# Designing a minibinder against YbeY

Covering a protein surface means pushing its water aside. That is favorable over greasy side chains, but costly over charges and backbone groups unless they find new partners. This site on the endoribonuclease YbeY from Planctomycetota mixes all three across strands, helices and loops, so a binder must meet each kind of chemistry in its place.

The target sequence, possibly one domain of the protein: MNIEIANRQKALRWRSDVIRRTLEAALEAEGRDADLSVALVGNEEMAALNERFLGRSGPTDVLAFPYGDEGGLVSGEIVVNAELALRQAEGRGHSATDELLLYLVHGALHLLGYDDRAPAGRRRMRERERQVLSGLGRKVESRRPRGGEGSAGRG

The starting 66-residue minibinder: MSSERLRKLLREFVETGDLSKHPALSALYNIPEDFTEEDRELVARAIRLAEEMLARGEKFPVRASR

A model of the two together, with the target as the first chain:
Amino acid sequence: MNIEIANRQKALRWRSDVIRRTLEAALEAEGRDADLSVALVGNEEMAALNERFLGRSGPTDVLAFPYGDEGGLVSGEIVVNAELALRQAEGRGHSATDELLLYLVHGALHLLGYDDRAPAGRRRMRERERQVLSGLGRKVESRRPRGGEGSAGRG
Amino acid sequence: MSSERLRKLLREFVETGDLSKHPALSALYNIPEDFTEEDRELVARAIRLAEEMLARGEKFPVRASR
Repeated sequence: MNIEIANRQKALRWRSDVIRRTLEAALEAEGRDADLSVALVGNEEMAALNERFLGRSGPTDVLAFPYGDEGGLVSGEIVVNAELALRQAEGRGHSATDELLLYLVHGALHLLGYDDRAPAGRRRMRERERQVLSGLGRKVESRRPRGGEGSAGRG
Repeated sequence: MSSERLRKLLREFVETGDLSKHPALSALYNIPEDFTEEDRELVARAIRLAEEMLARGEKFPVRASR
């Protein structure tokens, strides 16, 4: 398994070994091998990516770019908003690092074909996220949706 | 992503125009140190092609959190 990490932010301290283990655990839970790129960004840069690639305004927590599966090797790229992770953790019972790792697992599950547009799919993704992070000794709270508000609206 | 995989994806994208093959984040943030001048020219071609396709309304196959 190959994981390349580009850090472009200074808001949250991070460790490459923690990120690699987290993504490895997510892929191993699905019995898959992968070749991944990861970018850690802040609000401003995430908002630019969100607009450029989705035509949506404002920042979000994670974007995942699936490039498919070739010979049993999942290829993809994940970008996560470390600045938002810091903010969101303030209202939850886990650390900013745990929040960032949650975004990474969420992105990895999208690369693995999970879909969270419907309630049942959302529940499956949340349960898998919890299982992966719990196996790493991390206790996380699921994000609570609020009517009409996105996670980015809290920054 | 490995240099070998990135090179393969970039060639596939440039040859086919399939946006699902364009390694957009690596093209912006993470060009491998061992990329040659030819590889960097390939990246530049991929970036130009993607911009043209996006400008004419083609959709990037990206997944967002919900």

All structures here are models, and every effect on binding is a prediction drawn from them rather than a measurement. Each step edits the parent, the best design so far, and only an improvement replaces it.

## Step 1: F60V

Is F60V predicted to give a better binder, a worse one or an equivalent one?

About equivalent, so the parent stays. Phe60, in a binder loop, rests against the target's Phe53 and Phe65. Valine reaches both, and the binder's Leu54 picks up a contact with Phe53. This greasy patch apparently does not require an aromatic partner.

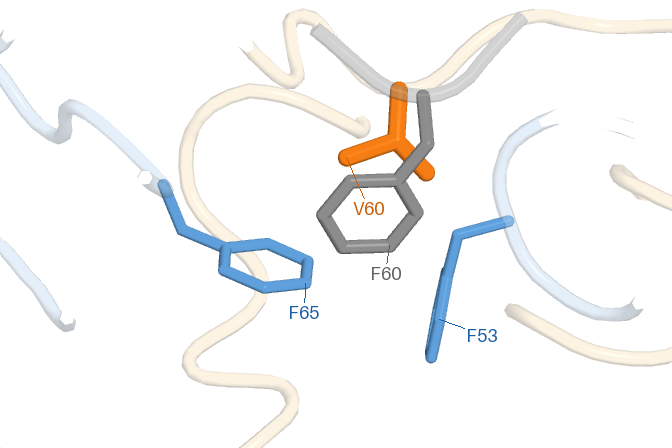
F60V beside target Phe53 and Phe65, with the old side chain gray, the new one orange and target residues blue. Throughout, dashed lines are the polar contacts of just the one model drawn; some don't hold up in repeat predictions, and the text doesn't count them.

## Step 2: R66M

Is the predicted effect of R66M on affinity positive, negative or null?

Negative. The binder's last residue, Arg66, only grazes target Asp116 and Arg122, and methionine is just as loosely placed among other polar residues. Binder Ser65 gains a backbone hydrogen bond, while binder Leu25 loses touch with target Leu49. These scattered shifts offer no clear explanation.

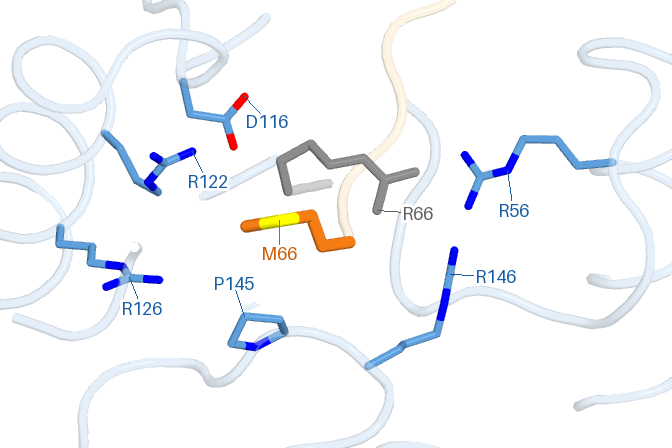
R66M with nearby target residues, including Asp116, Arg122 and Arg126.

## Step 3: F60N

What is the expected affinity change for the F60N variant?

A decrease. Asparagine hydrogen-bonds to the backbone of target Phe53 but gives up the packing on Phe53 and Phe65. Farther away, binder Met1 loses its bonds to target Leu36 and Ser37. A polar amide is probably a poor cover for two aromatic rings.

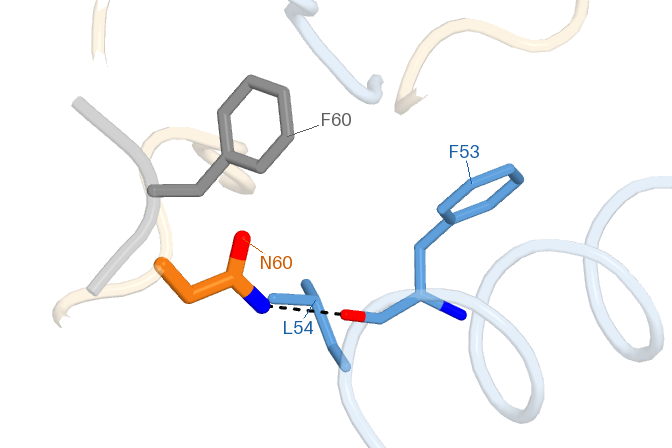
F60N near target Phe53 and Leu54, with the old binder laid onto the new pose.

## Step 4: S2A and F60R

Hypothetically, would S2A with F60R make this design worse at binding or better?

Far worse, by prediction. Near the binder's N-terminus, Ala2 keeps the backbone bond to target Asp35 but lacks serine's hydroxyl bond. Arg60 still lies against target Phe53 and Phe65, though it brings a charge to a nonpolar patch. Binder Arg5 also loses its salt bridge to target Glu70. Either edit could be responsible.

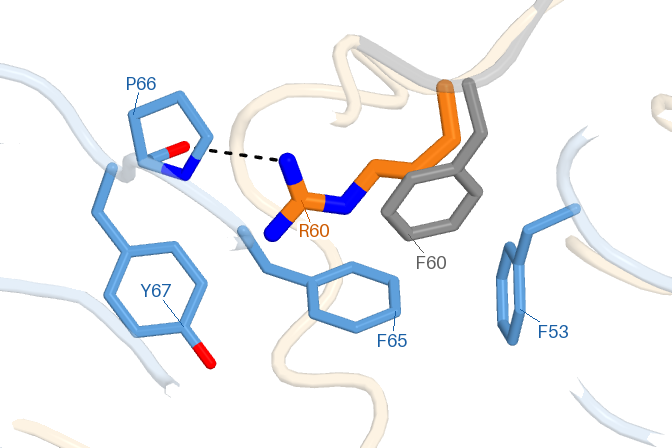
F60R with target Phe53, Phe65, Pro66 and Tyr67.

## Step 5: F60A and A64I

Do F60A and A64I together make a better, worse or equivalent binder in the model?

A much worse one. Ala60 reaches target Phe53 but falls short of Phe65. In the same binder loop, Ala64 makes only glancing contacts, whereas isoleucine packs against target Leu54 and Leu63. The added packing may not repay what is lost at position 60, but the two effects cannot be separated.

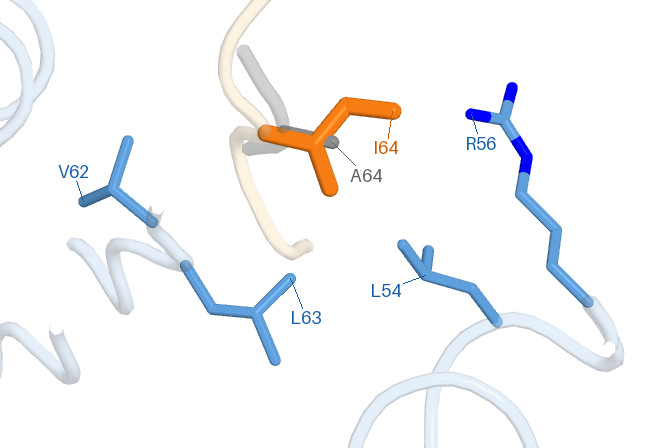
A64I among target Leu54, Arg56, Val62 and Leu63.

## Step 6: V62L and R63K

Is the computed effect of V62L with R63K positive, negative or null?

Negative. Val62, in the binder's final loop, nestles among target Phe53, Leu54, Leu63 and Phe65, and leucine misses Leu63. Lys63 preserves arginine's backbone bond to target Ala64 and its contact with His110, but sits near the like-charged Arg117. Poorer fit and repulsion are both plausible causes.

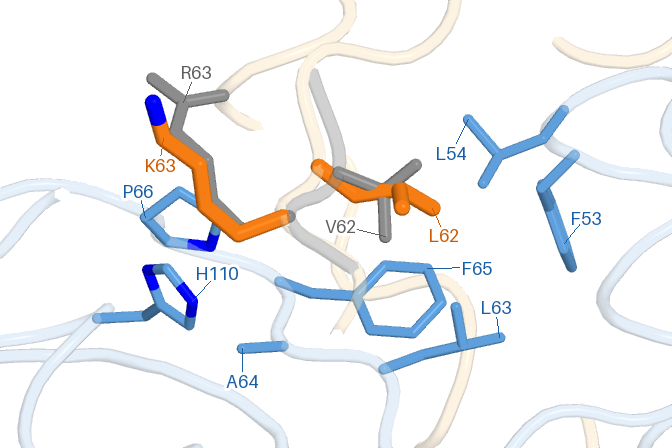
V62L and R63K with target residues including Phe53, Leu63, Phe65 and His110.

## Step 7: L9I and L25F

What affinity change is expected from L9I with L25F?

A large decrease. In the binder's first helix, isoleucine retains Leu9's contact with target Tyr67. In the second, Leu25 fits against target Leu49, Phe65, Glu77, Ile78 and Val79, while phenylalanine loses Phe65 and Ile78. A flat ring may suit that space poorly, though neither edit is tested alone.

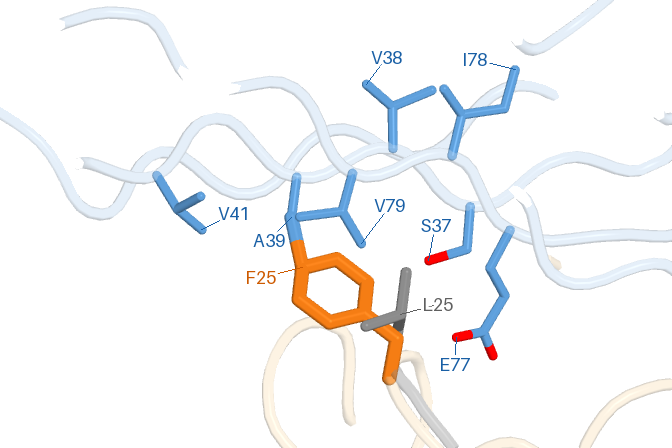
L25F with target residues including Glu77, Ile78 and Val79.

## Step 8: Y29K

Would Y29K be predicted to weaken binding or strengthen it?

To weaken it greatly. Tyr29, in the binder's second helix, lies against target Arg8, Ala39, Glu45 and Leu49 and hydrogen-bonds to Glu45. Lysine forms a salt bridge with Glu45 but loses all that packing. An exposed ion pair seems a poor substitute for a broad ring with a polar tip.

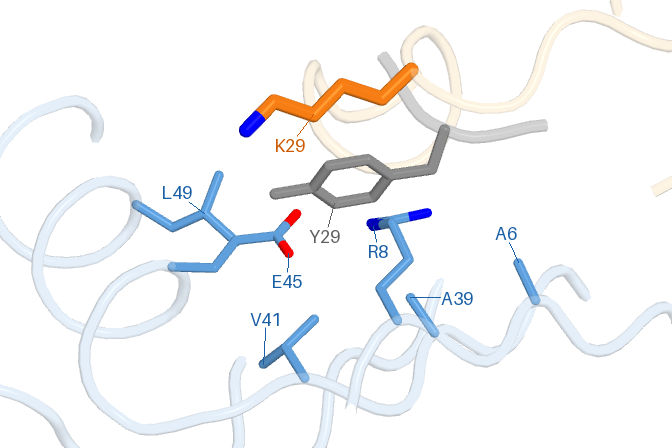
Y29K near target Arg8, Ala39, Glu45 and Leu49.

## Step 9: F60M

Does F60M give a better, worse or equivalent predicted binder?

A better one, which becomes the parent. Methionine keeps the packing on target Phe53 and Phe65, and binder Leu54 gains contact with Phe53. Valine makes the same contacts without a benefit, so these alone do not explain the gain. Methionine's long, flexible, nonpolar chain may simply settle more closely against the rings.

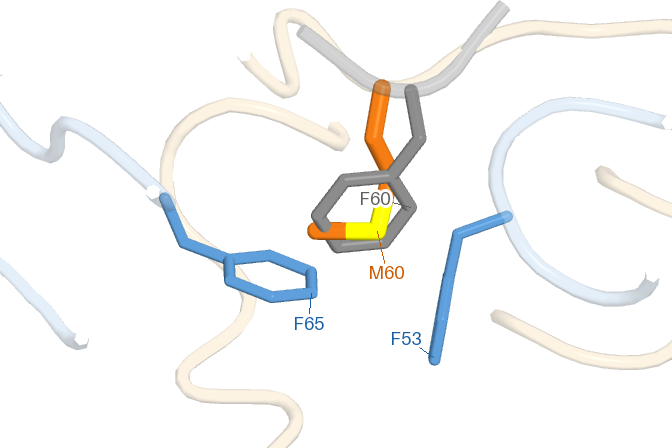
F60M beside target Phe53 and Phe65.

## Step 10: K8Y and H22M

Is the modeled effect of K8Y with H22M on affinity positive, negative or null?

Negative. Lys8, in the binder's first helix, trades its salt bridge with target Glu70 for a tyrosine hydrogen bond, although binder Lys21 now pairs with that glutamate. Met22, in a binder loop, keeps histidine's backbone bond to target Tyr67. With so much preserved, the contacts leave the cause unclear.

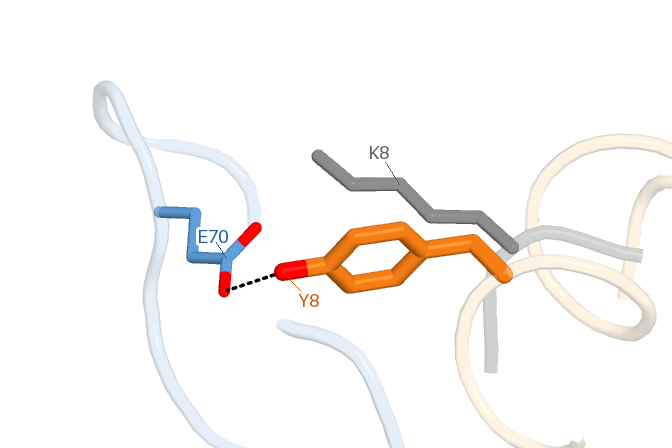
K8Y next to target Glu70.

## Step 11: M1G and Y29K

What is the expected affinity change when M1G accompanies Y29K?

A large decrease. The parent's Met1 packs on target Asp35, Tyr67 and Glu77, and Tyr29 covers target Arg8, Ala39 and Glu45. The variant cannot be placed reliably, so its contacts are unknown. Y29K is already very unfavorable alone in step 8, which leaves glycine's share undetermined.

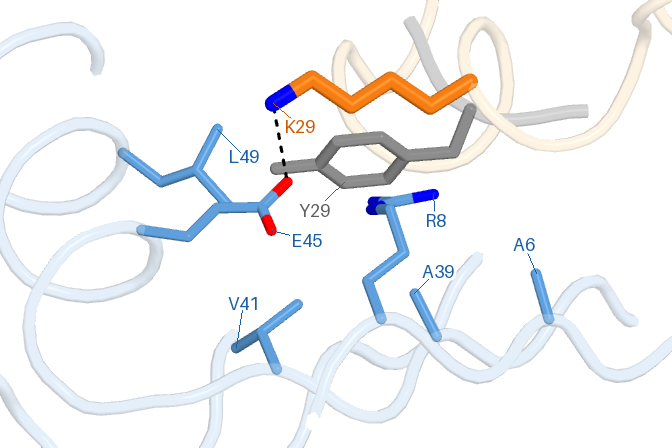
Y29K with target residues including Arg8, Ala39 and Glu45.

## Step 12: M1A

Hypothetically, would M1A make the binder worse or better?

The prediction is much worse. Alanine keeps the backbone bond to target Ser37 but loses the packing on Asp35, Tyr67 and Glu77, along with the backbone pairing to Leu36. Binder Ser2 also drops its side-chain bond to Asp35. Methionine's side chain probably holds the N-terminus in position against the target strand.

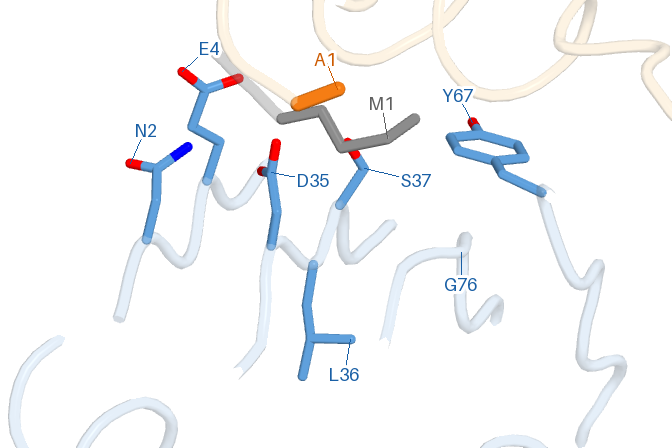
M1A with target residues including Asp35, Leu36, Ser37 and Tyr67.

## Step 13: Y29R

Is the Y29R variant computed to be a better, worse or equivalent binder?

A far worse one. The model finds no dependable placement, so nothing can be said of arginine's contacts. Like lysine, it could in principle pair with target Glu45, but it replaces the binder's ring and brings positive charge toward target Arg8. Both results suggest that a basic side chain cannot stand in for Tyr29.

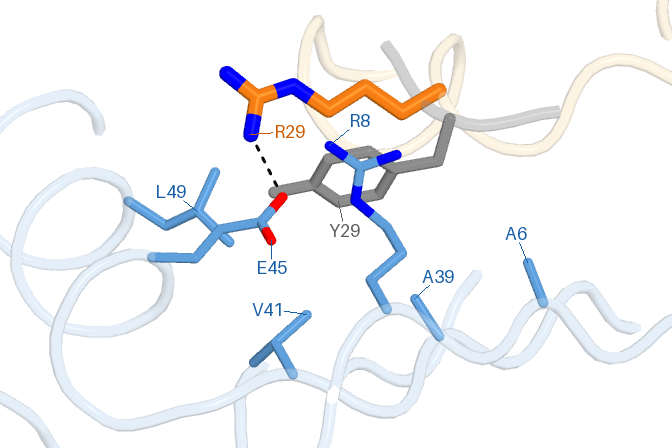
Y29R with target residues including Arg8, Ala39 and Glu45.

## Step 14: N30L and R63K

Is the predicted effect of N30L with R63K positive, negative or null?

Positive, and both edits carry forward. Just past the binder's second helix, Asn30 only brushes target Glu4 and Ala6, whereas leucine packs on both and on Ser37. Lys63 keeps the contacts with target Ala64 and His110 and avoids Arg117, which this parent's arginine approaches. Binder Ser65 gains a hydrogen bond to target Arg143.

Better coverage of the strands is a plausible reason, especially as R63K also appears in the unfavorable step 6, but neither edit is isolated.

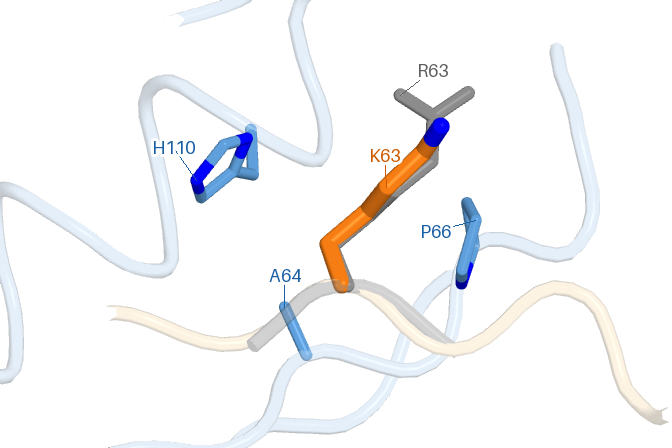
R63K with target Ala64, Pro66 and His110.

## Step 15: E51L

What affinity change is expected for E51L?

A large decrease. Glu51, in the binder's third helix, forms a salt bridge with target Arg52. Leucine hardly reaches the arginine and cannot balance its charge, and binder Ser65 loses its bond to target Arg143. The broken ion pair is the likeliest cause.

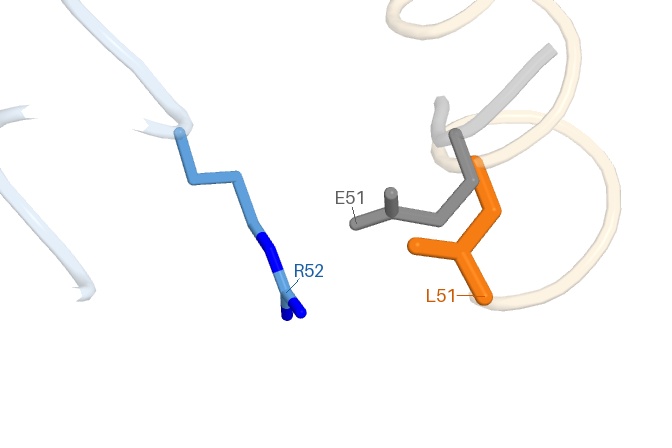
E51L opposite target Arg52.

## Step 16: A24Y and A64E

Would A24Y with A64E be expected to worsen binding or improve it?

To worsen it. Ala24, in the binder's second helix, tucks against target Phe53 and Phe65. Tyrosine keeps the backbone bonds to target Tyr67 and Glu77 but loses Phe65. Binder Glu64 improves on alanine's light contacts, packing on target Leu54 and forming a salt bridge with Arg56. Crowding at position 24 may outweigh this, though either edit could carry the cost.

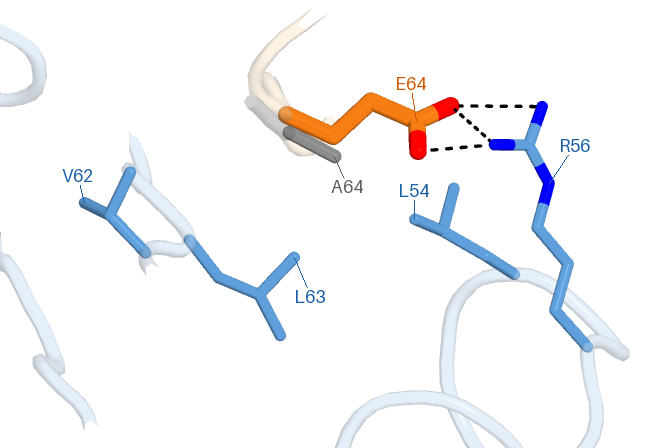
A64E among target Leu54, Arg56, Val62 and Leu63.

## Step 17: S26L

Does the model make S26L a better binder, a worse one or an equivalent one?

A much worse one. Ser26, in the binder's second helix, hydrogen-bonds to target Ser37 and Glu77, with a further backbone bond to Glu77. Leucine merely packs on Ser37, and neighboring binder Leu25 slips off target Phe65 and Ile78. A bulky, greasy group appears to disrupt a tight polar network.

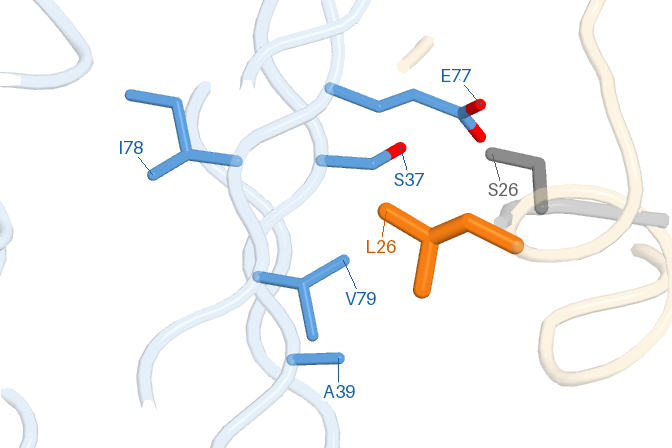
S26L with target residues including Ser37, Glu77 and Ile78.

## Step 18: S26K

Is the computed effect of S26K on affinity positive, negative or null?

Strongly negative. Lysine keeps the backbone bond to target Glu77 and reaches Glu4 for a salt bridge, but serine's side-chain bonds are gone. Binder Met1 also shifts, losing its bonds to target Leu36 and Ser37. Taken with leucine, this suggests that the position needs a small hydroxyl-bearing residue, and that polarity alone is not enough.

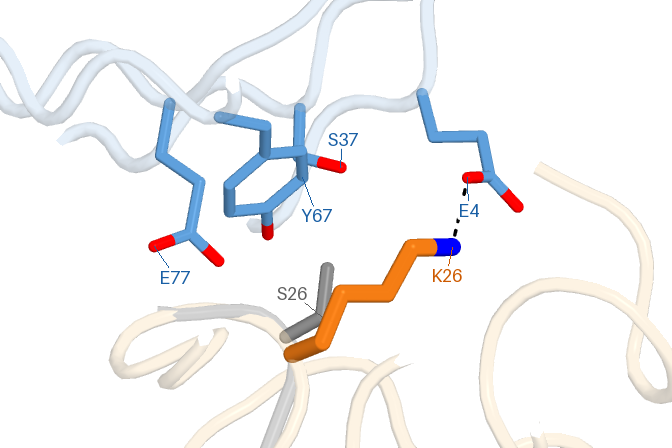
S26K with target Glu4, Ser37, Tyr67 and Glu77.

## The resulting design

The best design comes from step 14 and carries N30L, F60M and R63K. It is predicted to bind far better than the start, and its interface is modeled with confidence.

Its sequence: MSSERLRKLLREFVETGDLSKHPALSALYLIPEDFTEEDRELVARAIRLAEEMLARGEKMPVKASR

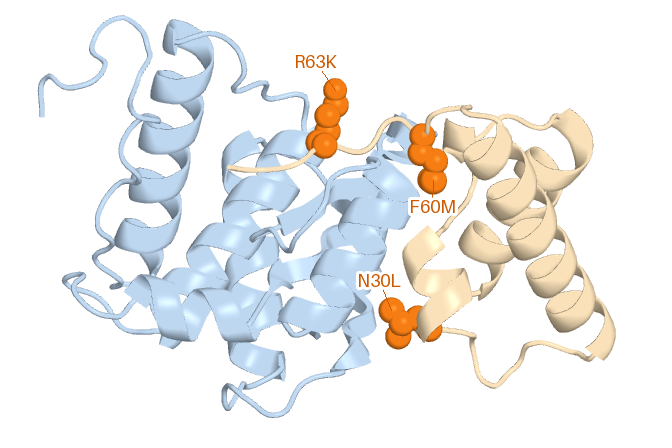
The final complex, with the target pale blue, the binder pale orange and side chains that differ from the start as orange spheres.

## What this target wants

Along the target's strands, the predictions favor keeping binder Met1 as a packing anchor and Ser26 as a compact partner for target Ser37 and Glu77. Beside them, they favor Tyr29, whose ring packs while its hydroxyl bonds to target Glu45. They also favor an acid at binder position 51, opposite target Arg52.

Over target Phe53 and Phe65, they favor a nonpolar side chain at binder position 60, with methionine the best of those tried. Evidence from paired edits is weaker, but supports binder Ala24, Leu25 and Val62 around the same patch, and Leu30 together with Lys63. The backbone at binder position 63 pairs with target Ala64 whether it carries arginine or lysine.

The predictions argue against trimming binder Met1, enlarging Ser26, making position 29 basic, or putting a polar residue at 60 or a greasy one at 51. A new salt bridge is not sufficient reason for an edit: at binder positions 26 and 29, it comes at the expense of close-fitting contacts, and predicted binding falls sharply.